Biochemist: The target is a nucleotidyltransferase family protein from Clostridiaceae, and the binder is a nanobody.

Target sequence: MQLINQLKEKRNEIHRIAKLYGVVKLCLFGSVVREEDNENSDVDFLVEFEEGRTLFDLIRLKQDLESLLNKPVDVVTEKSLHPLLREKIEIEAVQI

Starting nanobody: EVQLVESGGGLVQAGGSLRLSCVASGIGANVNYMAWYRQPPGNERDWVATIYKSIAVYADSVKGRFTVSRDNAKNTLYLQMNSLEPEDTATYYCWDVRRGIWGQGTLVTVSS

What is the site like?

Structural biologist: The target offers an acidic cluster (Asp42, Asp44, Asp74) beside nonpolar Phe29 and Val76. A largely helical stretch from Lys79 to Ile89 and the helical residues Leu55 and Leu58 extend the site. Numbering is sequential along each chain, with no antibody scheme. All structures and outcomes here are computed predictions, not measurements.

Biochemist: Up, down or flat: how does K53Y affect binding?

Structural biologist: Far down, in the prediction. Lys53, in the binder's CDR2 loop, forms salt bridges with target Asp42, Asp44 and Asp74. With tyrosine, no reliable binding position emerges, probably because a neutral ring cannot complement that negative charge.

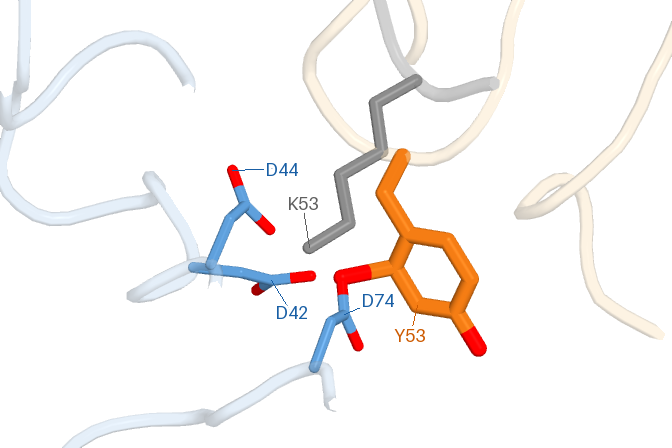
K53Y beside target Asp42, Asp44 and Asp74, with the old side chain gray, the new orange and target residues blue. Each close-up shows one of several predicted models, with close polar atoms joined by dashes; only those that persist from model to model count as bonds in the text.

Biochemist: Do V31T, I55M and R98L together favour binding?

Structural biologist: They are predicted to, and this becomes the working design. In CDR2, Met55 keeps isoleucine's contacts with target Leu85 and Lys88 and adds Ile89. In CDR3, Leu98 trades arginine's hydrogen bond to the target's Val75 backbone for a brush with Leu55. CDR1 position 31 makes no lasting contact either way. Nearby contacts also shift, so this mutant cannot apportion credit.

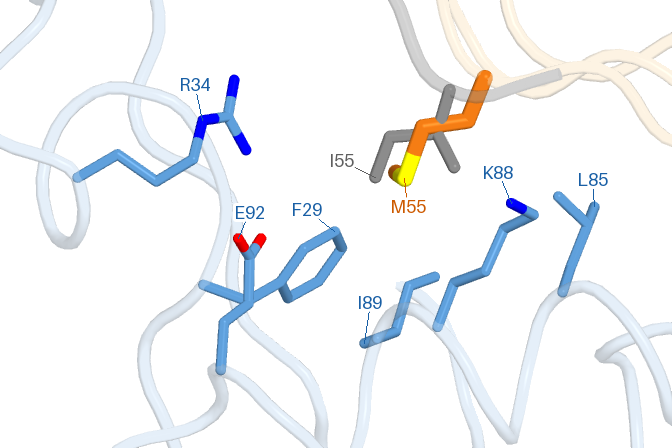
I55M with target Phe29, Leu85, Lys88 and Ile89.

Biochemist: Can I order Y52F without worrying about losing binding?

Structural biologist: No, predicted binding drops. Tyr52 in CDR2 lies against target Phe29 and Val76 and hydrogen-bonds to Asp44. Phenylalanine keeps the nonpolar contacts and meets target Asp74, but loses that bond, suggesting the hydroxyl matters.

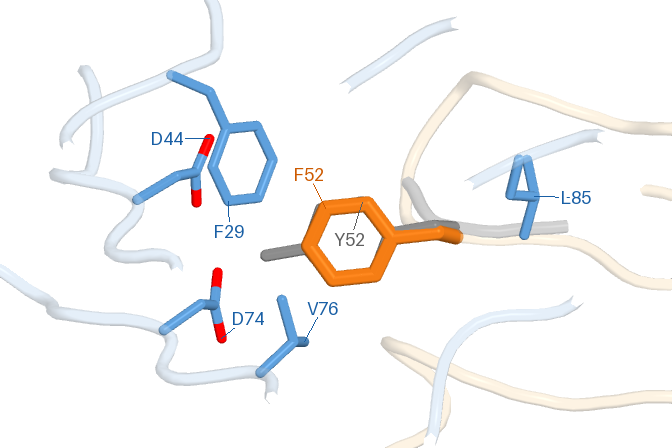
Y52F with target Phe29, Asp44, Asp74 and Val76.

Biochemist: Is the Y52T mutant a stronger binder?

Structural biologist: No, it is modelled as far weaker, with no trustworthy placement. Threonine has a hydroxyl, but is probably too short to reach target Asp44 or replace the ring against Phe29 and Val76.

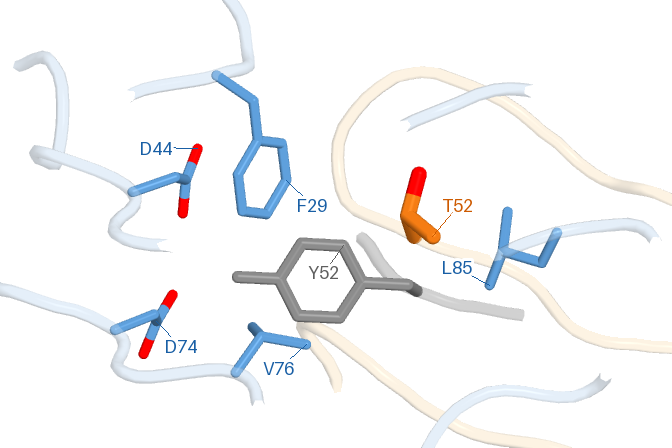
Y52T with target Phe29, Asp44 and Val76.

Biochemist: If the binder carried Y33V, would binding get stronger?

Structural biologist: Yes, it is expected to, so Val33 joins the working design. In CDR1, Tyr33 hydrogen-bonds to the target backbone at Ser80 and His82, whereas valine only grazes Val76, Ser80 and Leu81. However, binder Asn32 switches its hydrogen bond from target Asp74 to the Val75 backbone, and binder Val97 meets target Ser80. The smaller residue may let its neighbours settle better.

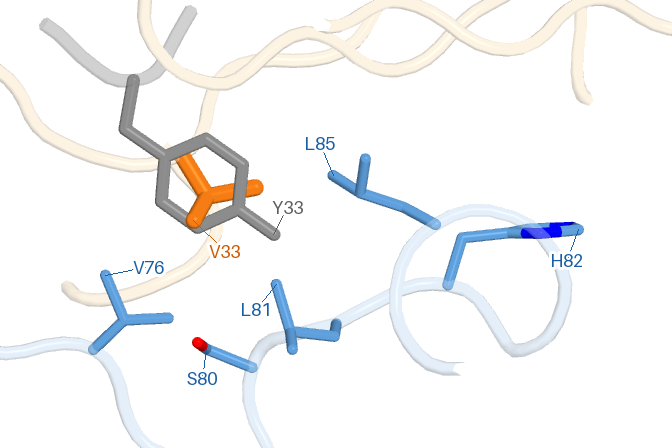
Y33V with target Val76, Ser80, Leu81 and His82.

Biochemist: Up, down or flat for T50S, Y58K and L98I together?

Structural biologist: Down, by prediction. Binder Thr50 rests on target His82, which serine only skims. Binder position 58 still grazes target Leu84, and Ile98, like leucine, contacts target Leu58. Losing threonine's methyl group may hurt, but the mutations aren't separated.

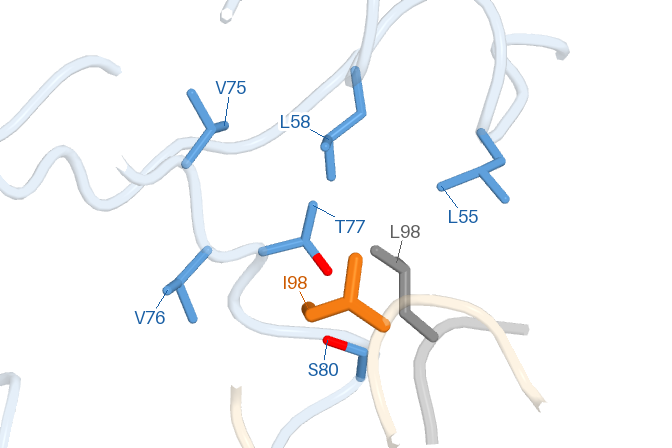
L98I with target Leu55, Leu58 and Val75.

Biochemist: Does R99N favour binding or disfavour it?

Structural biologist: Disfavours it, as computed. Both residues at this CDR3 position merely brush target Leu55, so the contacts don't explain the loss.

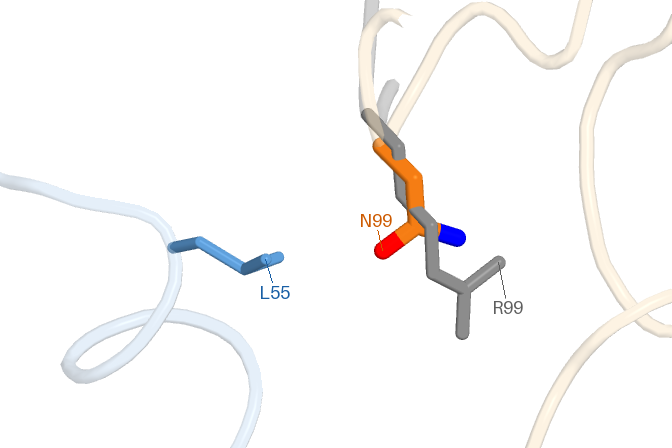
R99N beside target Leu55.

Biochemist: Could I order L98A and keep binding?

Structural biologist: No, expect a drop. Binder Leu98 now sits against target Leu58, while alanine only grazes Leu55. Binder framework residue Trp47 also loses target Leu84. Reaching this nonpolar patch seems to take a longer side chain.

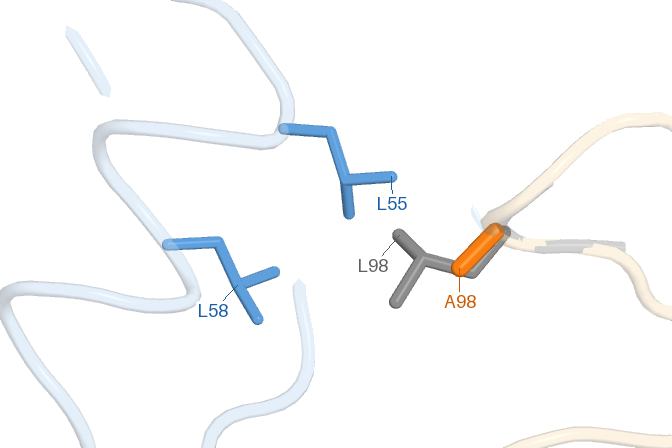
L98A with target Leu55 and Leu58.

Biochemist: Is the reversion M55I a stronger binder?

Structural biologist: No, it is predicted to be much weaker. In the working design, Met55 reaches target Phe29 and Ile89; isoleucine contacts Leu85 and Lys88 instead. This isolates one of the earlier three mutations, and suggests that a flexible, unbranched chain fits where a branched one cannot.

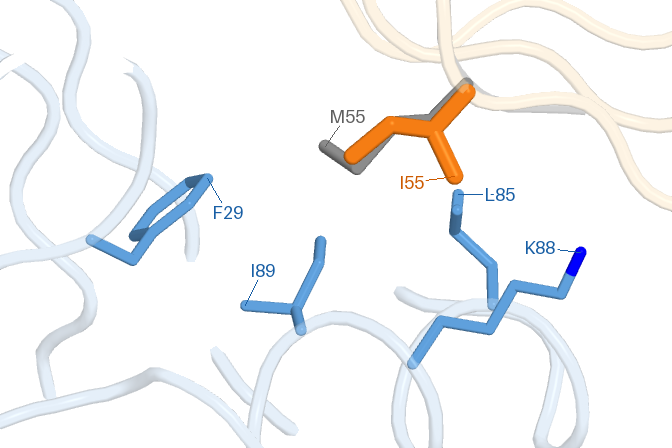
M55I with target Phe29, Leu85, Lys88 and Ile89.

Biochemist: With T50H, would binding strengthen?

Structural biologist: No, modelled binding weakens sharply. Both residues contact target His82, and binder Val33 even gains contact with target Val76. The contacts give no clear cause, though the ring may be too bulky.

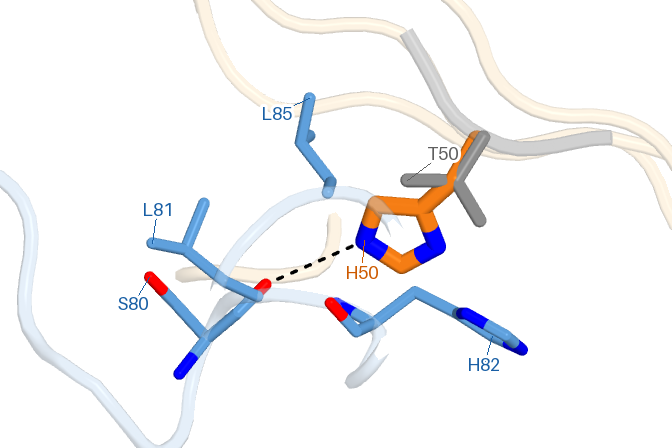
T50H with target Ser80, Leu81, His82 and Leu85.

Biochemist: Does Y52R send binding up, down or nowhere?

Structural biologist: Far down, with no convincing predicted complex. Arginine might seem suited to target Asp44, but charge apparently cannot replace tyrosine's combination of a hydrogen bond there and a ring against Phe29 and Val76.

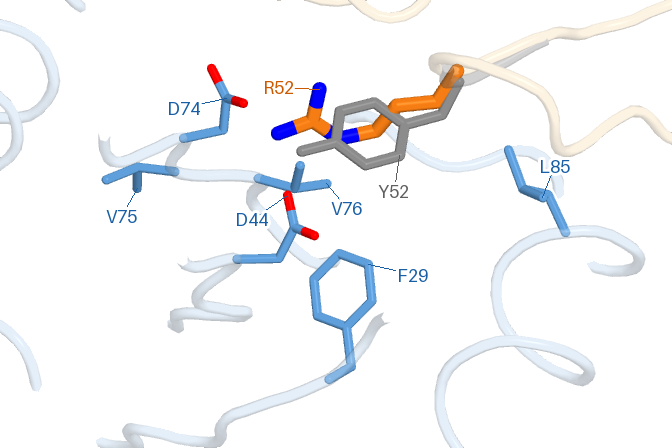
Y52R laid onto the earlier pose, with target Phe29, Asp44 and Val76.

Biochemist: Do A56P, Y58P and R99I favour binding or disfavour it?

Structural biologist: They strongly disfavour it in the prediction. Binder Ala56 has a backbone hydrogen bond to target Lys88, while binder Tyr58 and Arg99 make only light contact. The mutant has no dependable placement. Prolines may distort CDR2, but no single mutation can be blamed.

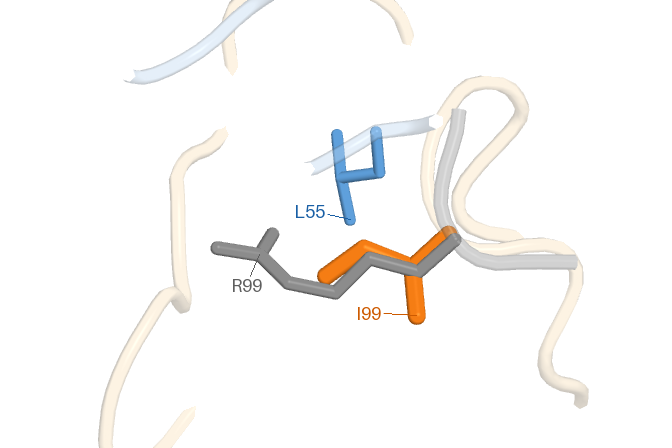
R99I laid onto the earlier pose, beside target Leu55.

Biochemist: Can I order V57I without risking binding?

Structural biologist: No, a large drop is predicted. Val57 in CDR2 nestles against target Leu84, Leu85 and Lys88, and with isoleucine the binding position becomes uncertain. There may be no room for another carbon.

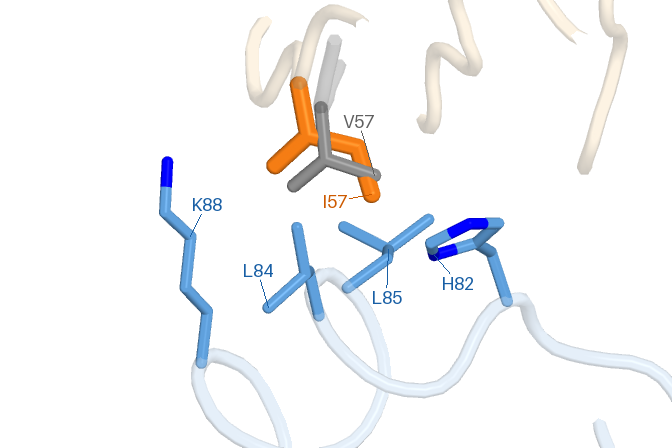
V57I with target Leu84, Leu85 and Lys88.

Biochemist: Is V97G a stronger binder?

Structural biologist: Yes, stronger as modelled, and it enters the working design. Valine at this CDR3 position presses on target Ser80, which glycine hardly touches. Binder Val33 and Trp95 now settle against that serine, and binder Met55 gains target Leu85. Removing the side chain plausibly lets the others approach.

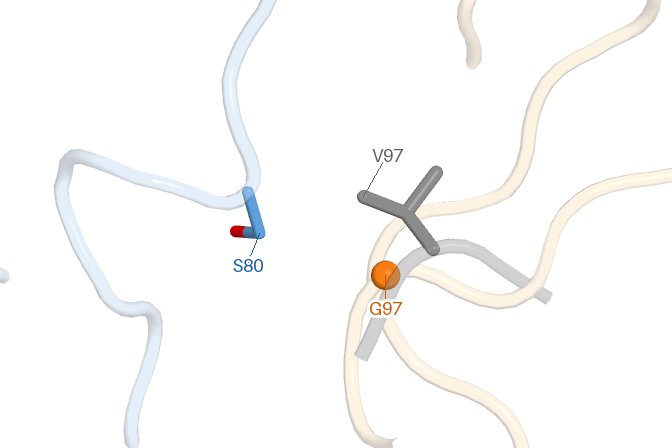
V97G beside target Ser80.

Biochemist: If the binder carried G100Q, would it bind more strongly?

Structural biologist: No, predicted binding stays about the same, so CDR3 keeps Gly100. Glutamine reaches target Lys79 where glycine has no stable contact, but touching a flexible lysine may be worth little.

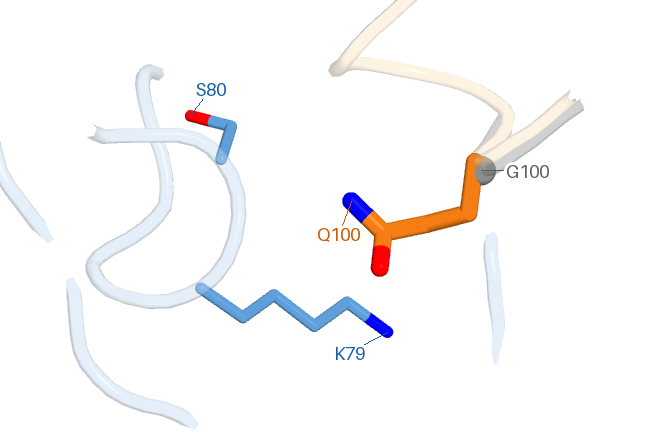
G100Q with target Lys79 and Ser80.

Biochemist: Up, down or flat with Y52K, M55K and Y58R?

Structural biologist: Steeply down, as computed, with no credible placement. Binder Tyr58 only grazes target Leu84, but binder Tyr52 and Met55 cover target Phe29, Val76, Leu85 and Ile89. Burying charges there is probably costly, though the individual effects are unresolved.

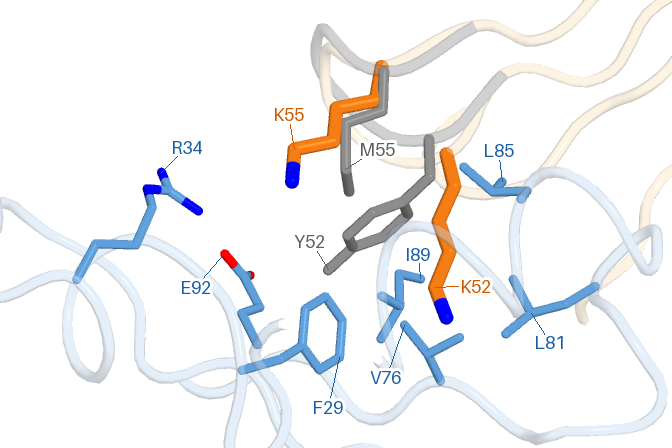
Y52K and M55K laid onto the earlier pose, with target Phe29, Val76, Leu85 and Ile89.

Biochemist: Does L98G favour binding?

Structural biologist: It heavily disfavours predicted binding. Binder Leu98 now lies against both target Leu55 and Leu58, and glycine scarcely touches either. As with alanine, lost nonpolar contact is the likely cost.

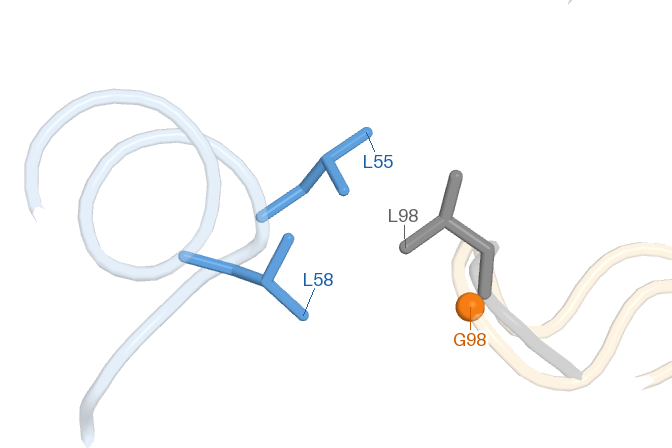
L98G with target Leu55 and Leu58.

Biochemist: Can I order K53E, A56F and L98F together without losing binding?

Structural biologist: No, expect a severe loss, with no reliable complex. Binder Ala56 grazes target Lys88 and Leu98 meets the target's leucine pair, so rings might crowd either spot. Glutamate replaces the binder's salt-bridging Lys53 and probably repels the target aspartates, but its effect isn't isolated.

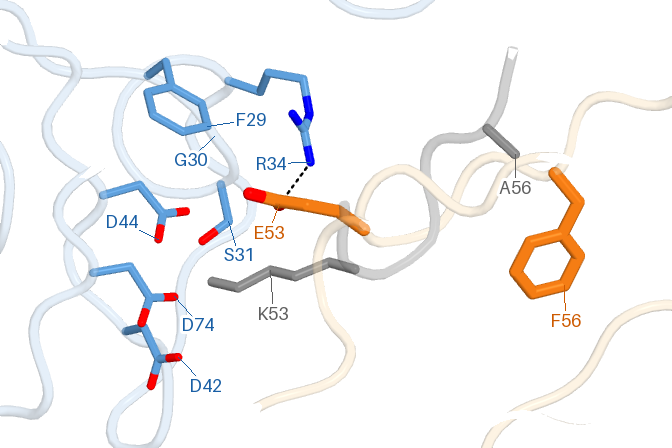
K53E and A56F with target Phe29, Asp42, Asp44 and Asp74.

Biochemist: Is Y52L a stronger binder?

Structural biologist: No, weaker in the prediction. Leucine keeps tyrosine's contacts with target Phe29 and Val76 but loses the bond to Asp44. Like phenylalanine, it appears to do only the nonpolar part of the job.

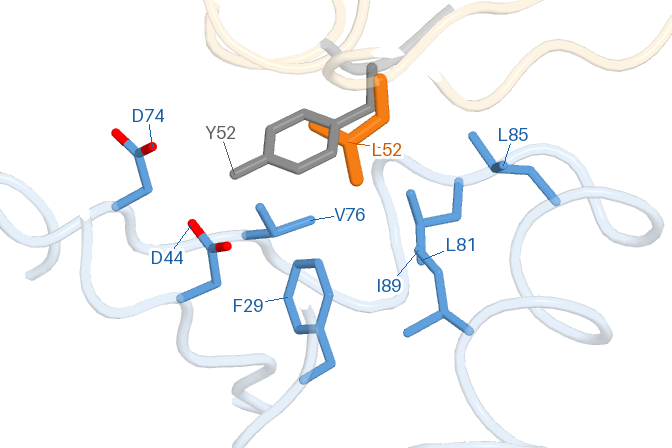
Y52L with target Phe29, Asp44 and Val76.

Biochemist: Which design comes out best overall?

Structural biologist: The one carrying V31T, Y33V, I55M, V97G and R98L. It is predicted to bind far better than the start, and its interface is modelled with confidence.

Final sequence: EVQLVESGGGLVQAGGSLRLSCVASGIGANTNVMAWYRQPPGNERDWVATIYKSMAVYADSVKGRFTVSRDNAKNTLYLQMNSLEPEDTATYYCWDGLRGIWGQGTLVTVSS

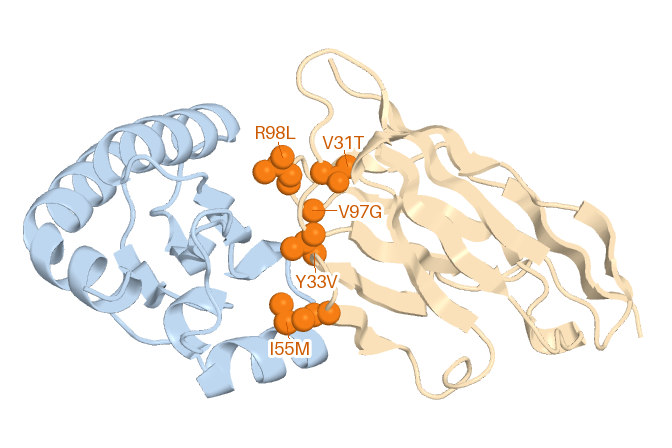
The final complex, with the target pale blue, the binder pale orange and side chains that differ from the start as orange spheres.

Biochemist: So what does this target want from a binder?

Structural biologist: The predictions favour a CDR2 that matches both charge and shape. Binder Lys53 supplies positive charge to the target's aspartate cluster, and Tyr52 offers a ring to target Phe29 and Val76 and a hydroxyl to Asp44. The binder's flexible Met55, compact Val57 and Thr50, and framework Trp47 cover the target's stretch from His82 to Ile89.

Elsewhere, they favour binder Leu98 against target Leu55 and Leu58, and small residues at binder positions 33 and 97. These seem to let binder Asn32 bond to the target's Val75 backbone and binder Trp95 reach target Ser80, so a residue can lose contacts while the design improves.

They argue against removing the binder's charge at 53, replacing Tyr52 or shortening Leu98, and against isoleucine at 55 or 57 and histidine at 50. Arginine is also preferred to asparagine at 99, and prolines or added charges in CDR2's nonpolar face deserve caution.